Designing a nanobody against a Treponema DUF3791 protein

The target is a DUF3791 domain-containing protein from Treponema, possibly a single domain of it, and the site of interest is largely helical.

Target sequence: MSDELFQKKAEFLSWCIEEYAAEKNLNGRDVANLFSQKKVLDFLGEHYDILHTQGKAYIIETIEDFIKTEGE

Starting nanobody (VHH): QGQLVESGGGLVQPGGSLRLSCADAGDDFILFRMAWYRQAPGKERELVARIKFPDRTVYADFVKGRFTISRDNAKSTLYLQMNSLKPEDTAMYYCAREGMRGGDGEYDYWGQGTRVTVSA

The target site includes nonpolar and aromatic residues (F43, I50, L51, A57, Y58, F66), polar ones (H47, Q54, T62, T69) and acids (E61, D65). Numbering is sequential along each chain, with no antibody scheme. All structures and outcomes here are computed, not measured. Each trial changes the incumbent, the best binder so far; initially that is the starting nanobody, which cannot be placed reliably on the target.

1. Q: How does G102R alter the interaction with the target? A: The predicted interaction is essentially unaltered. This CDR3 change adds positive charge, but the binding geometry remains uncertain, and glycine stays.

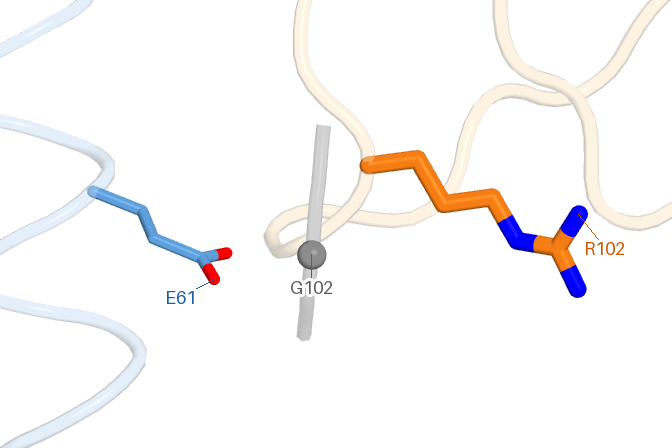
G102R near target E61, with the old side chain gray, the new one orange and the target's residues blue. Each close-up shows one of several predicted models, with close polar atoms joined by dashes; the text counts only contacts that most of the models share.

2. Q: Is I30V deleterious to binding? A: Yes, it is predicted to be. Valine shortens this CDR1 side chain by a carbon; with neither design reliably placed, no contact explains the loss.

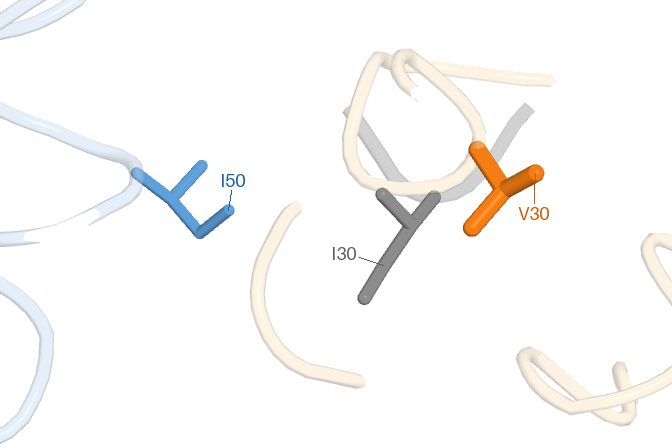
I30V with target I50.

3. Q: Does binding get worse or better with P54I? A: Worse, the prediction says. Replacing proline frees the CDR2 backbone and may alter the loop's shape, though no dependable pose confirms this.

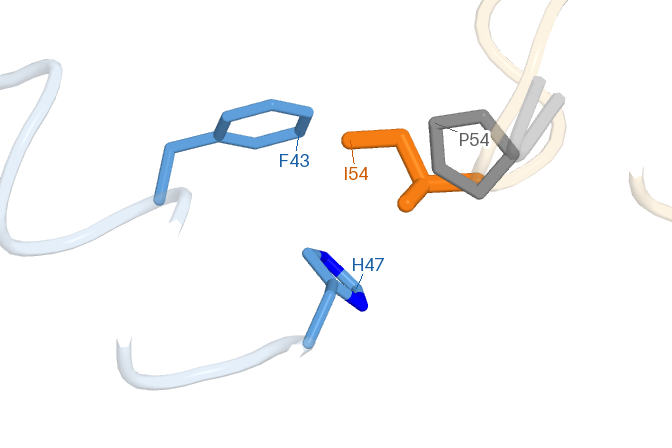
P54I with target F43 and H47.

4. Q: Does R56L enhance affinity over the incumbent? A: No, predicted affinity is comparable. Trading charge for a branched hydrocarbon in CDR2 leaves the pose unresolved, and the change is dropped.

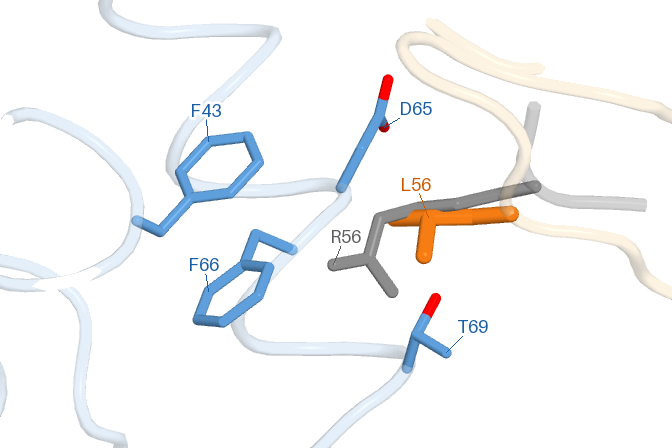
R56L with target F43, D65, F66 and T69.

5. Q: Would M100S make a stronger or weaker binder? A: Neither, as modelled. A small polar side chain at this CDR3 position establishes no clear pose, so the incumbent stands.

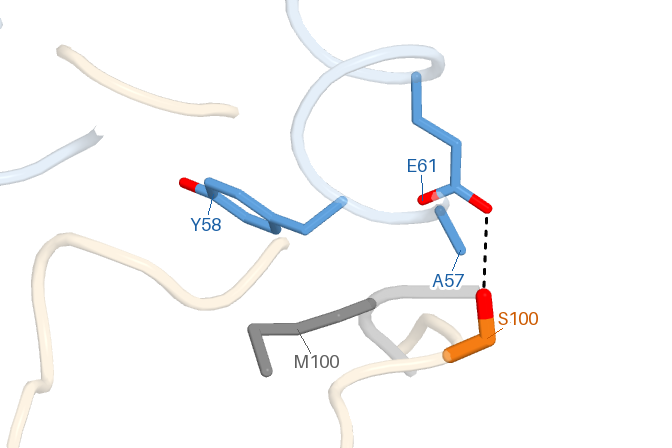
M100S with target A57, Y58 and E61.

6. Q: What does G103K do to the interaction? A: It leaves the computed interaction about the same. Again, extra positive charge in CDR3 fails to settle the binder and is not kept.

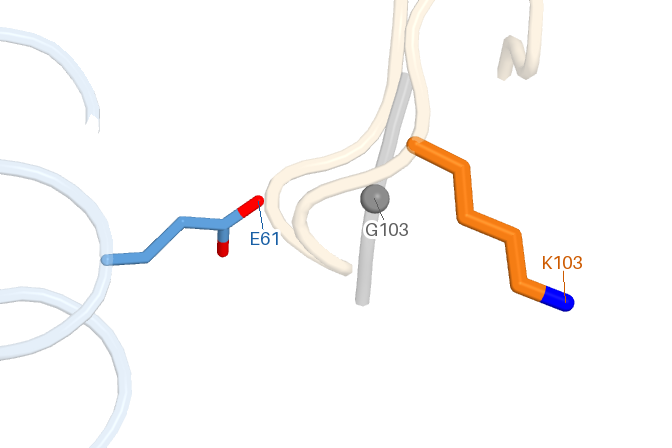
G103K with target E61.

7. Q: Is R56M+M100V deleterious? A: No, it is predicted to be advantageous and becomes the incumbent. A credible pose emerges, with binder M56 against target D65, F66 and T69, while binder V100 makes no lasting contact. Flexible, uncharged methionine may fit that surface, but leucine brought no gain there, and neither change is tested alone.

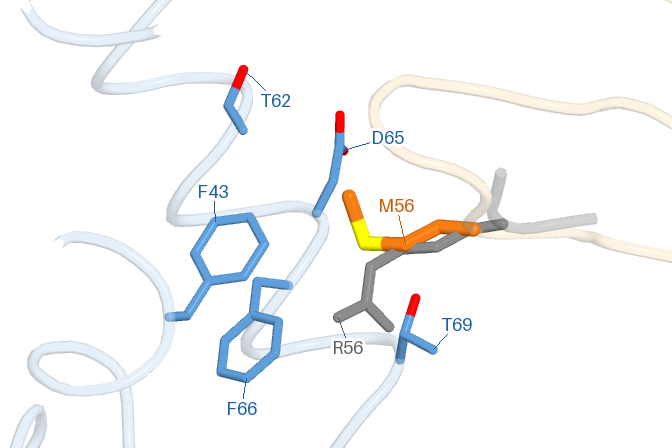
R56M with target F43, T62, D65, F66 and T69.

8. Q: Can you tell me whether binding gets worse or better with P54G? A: Far worse, by prediction. Binder P54 rests against target F43 and H47; with glycine, the pose becomes uncertain. Since isoleucine also lost ground, proline's compact, rigid ring probably matters.

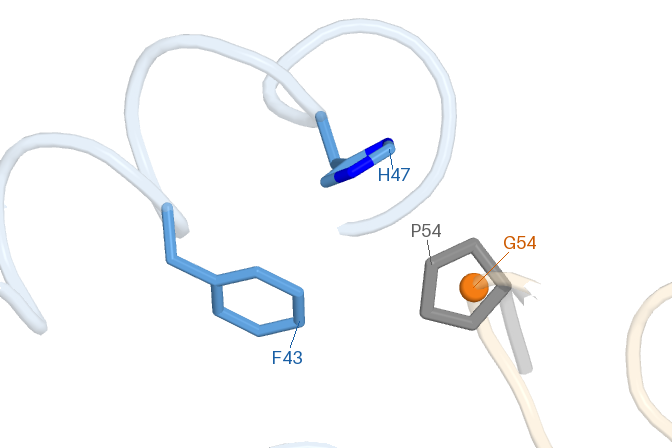
P54G laid onto the earlier pose, with target F43 and H47.

9. Q: Does K52R+G102Y show enhanced affinity over the incumbent? A: No, predicted affinity is diminished. Beforehand, K52 in CDR2 forms a salt bridge with target D65, and binder G102 grazes target Y58 and E61. The variant has no trustworthy pose. Tyrosine might crowd the interface, but this trial cannot separate the changes.

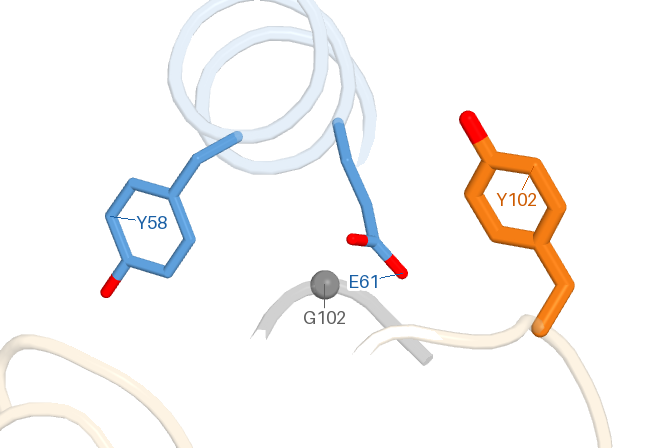
G102Y laid onto the earlier pose, with target Y58 and E61.

10. Q: Would you call R33K+K52R+D108T a stronger or weaker binder? A: Stronger, as modelled, and all three changes carry forward. Where lysine reached only target D65, binder R52 bridges E61 and D65 and hydrogen-bonds to T62. Binder K33 keeps the bridge to target E61 but gives up D65, while binder position 108 has no steady contact either way. Arginine's broad charged head plausibly helps, casting suspicion on G102Y in trial 9, although K52R is never isolated.

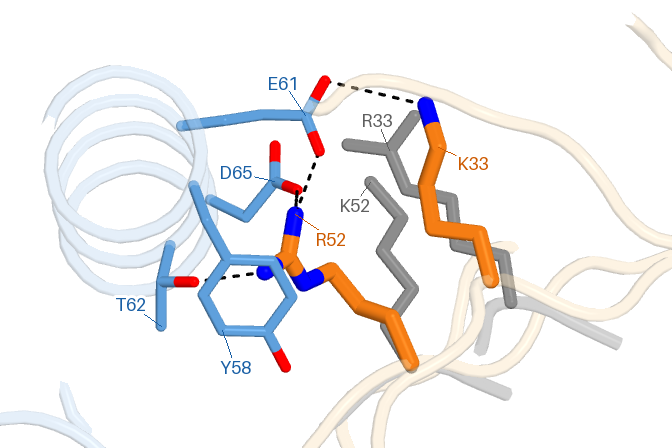
K52R and R33K with target Y58, E61, T62 and D65.

11. Q: How does R52Y+F53M+M56K alter the interaction? A: The predicted interaction is greatly diminished, and no reliable pose remains. CDR2 loses its bridging arginine, the ring lying against target H47, I50 and L51, and the methionine beside target D65 and F66. Any of these losses could contribute.

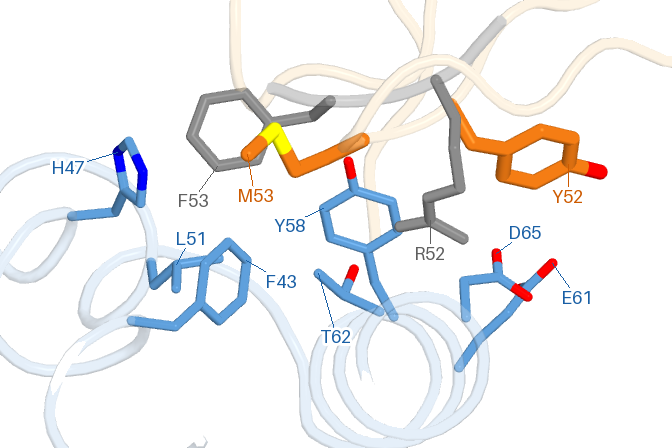
F53M and R52Y with target F43, H47, L51, Y58, E61, T62 and D65.

12. Q: Is R52Y alone deleterious? A: Yes, severely so in the prediction. This change suffices to unsettle the pose, probably because neutral tyrosine cannot replace arginine's salt bridges to target E61 and D65.

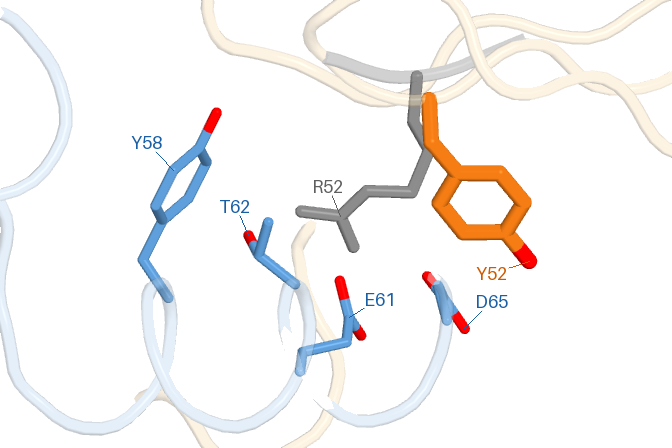
R52Y laid onto the earlier pose, with target Y58, E61, T62 and D65.

13. Q: Is binding worse or better with I30L+F53Y+G102E? A: Much worse, as computed, with no dependable pose. In the incumbent, I30 only brushes target I50, G102 has no stable partner, and F53 sits against target H47, I50 and L51. A hydroxyl may suit that largely nonpolar patch poorly, or glutamate may repel the target's acids; the causes are not separated.

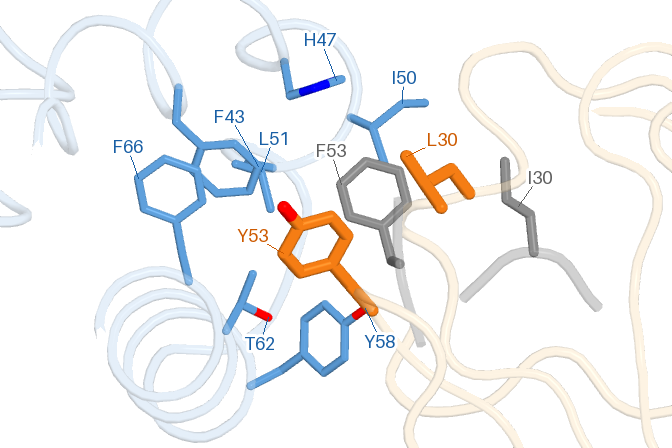
F53Y and I30L with target residues including H47, I50 and L51.

14. Q: Does F32N enhance affinity over the incumbent? A: Yes, predicted affinity is enhanced, and the change is kept. Neither phenylalanine nor the smaller, polar asparagine at this CDR1 position touches the target consistently, so contacts do not explain the gain.

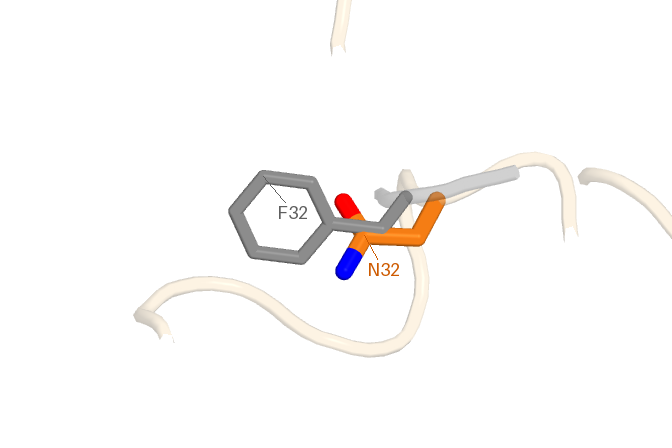
F32N, with no target residue close enough to draw.

15. Q: If I30Y were made, would the binder be stronger or weaker? A: Stronger, by prediction, giving a new incumbent. Isoleucine here has no persistent contact, whereas tyrosine lies against target I50. Greater reach is a plausible reason, consistent with the shorter valine faring worse.

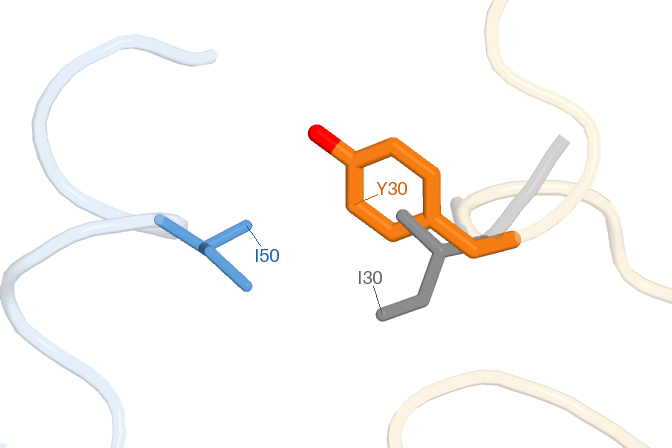
I30Y with target I50.

16. Q: How does M56L+R101I affect the interaction? A: The modelled interaction is sharply diminished. Leucine retains methionine's contacts with target D65 and F66, but isoleucine loses arginine's packing against target Y58. Binder R52 also loses a hydrogen bond to that tyrosine, and binder V100, by now engaged, loses its packing there and its backbone hydrogen bond to target E61. This points toward R101I without isolating it.

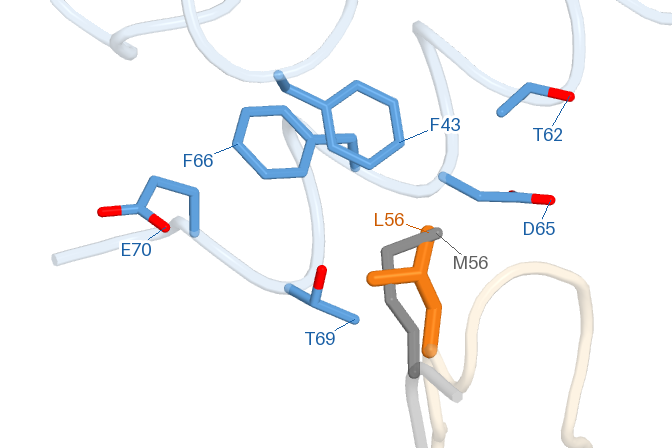
M56L with target residues including D65, F66 and T69.

17. Q: Is R52L+F53I+V100I deleterious? A: Yes, the predicted loss is large. Binder L52 still touches target D65 but lacks arginine's salt bridges and hydrogen bonds. Binder position 53 shifts from target H47, I50 and L51 to Y58 and T62. Binder I100 keeps target A57 and E61 but loses Y58, and binder M56 parts from target D65. The damage may well be shared.

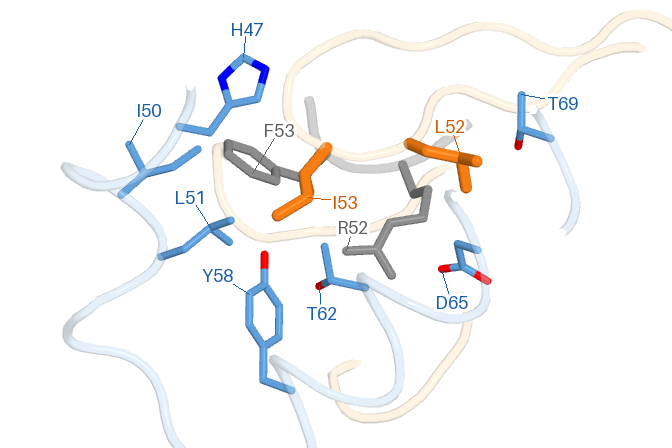
F53I and R52L with target residues including H47, Y58, T62 and D65.

18. Q: Does binding get worse or better with Y30F+K33S+G99L? A: Far worse, as modelled. Binder F30 still meets target I50, but serine loses the salt bridge that binder K33 now makes with target D65. Binder position 99 loses a faint touch on target E61. Elsewhere, binder R52 loses its hydrogen bond to target Y58 and its packing against T62, and binder V100 its backbone bond to target E61. Lost charge or added CDR3 bulk could each disturb this network.

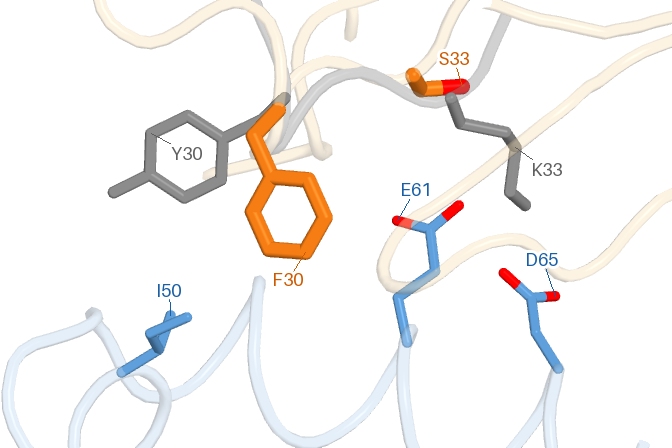
Y30F and K33S with target I50, E61 and D65.

19. Q: Does F53V show enhanced affinity over the incumbent? A: No, predicted affinity is greatly diminished, and the binder can no longer be placed with confidence. Valine is probably too short to cover target H47, I50 and L51 as phenylalanine does.

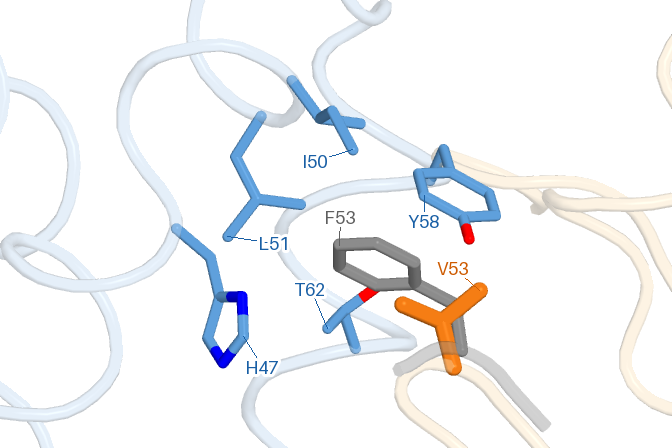
F53V laid onto the earlier pose, with target H47, I50, L51, Y58 and T62.

The best design is the incumbent from trial 15, carrying I30Y+F32N+R33K+K52R+R56M+M100V+D108T. It is predicted to bind far better than the start, and its interface is modelled with confidence.

Final sequence: QGQLVESGGGLVQPGGSLRLSCADAGDDFYLNKMAWYRQAPGKERELVARIRFPDMTVYADFVKGRFTISRDNAKSTLYLQMNSLKPEDTAMYYCAREGVRGGDGEYTYWGQGTRVTVSA

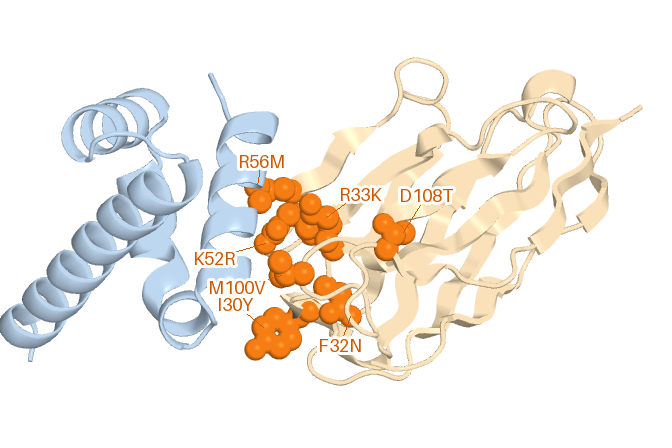
The final complex, with the target pale blue, the binder pale orange and side chains that differ from the start as orange spheres.

What, then, does this target want? The predictions favor positive charge facing its acids. Binder R52 bridges target E61 and D65 and hydrogen-bonds to Y58 and T62, while binder K33 also pairs with target D65. Alongside, they favor closely fitting nonpolar groups in CDR2: phenylalanine at 53 against target H47, I50 and L51, proline at 54 against target F43 and H47, and, less certainly, methionine at 56 against target D65 and F66.

The other loops complete the modelled interface. In CDR1, tyrosine at 30 reaches target I50, and asparagine is preferred to phenylalanine at 32 for unclear reasons. Binder L31, never varied, contacts target Q54 and Y58 and makes a backbone hydrogen bond to the latter. In CDR3, V100 and R101 both lean on target Y58, with the valine also meeting target A57 and bonding through its backbone to E61.

Single changes argue against tyrosine at binder position 52, valine at 30 or 53, and glycine or isoleucine at 54. Combined changes suggest caution about other replacements at 52 and 53, removing the charge at 33 or 101, and placing tyrosine or glutamate at 102. Simply adding positive charge at 102 or 103 brings the starting design no predicted gain; charge appears to help where it can reach a specific partner.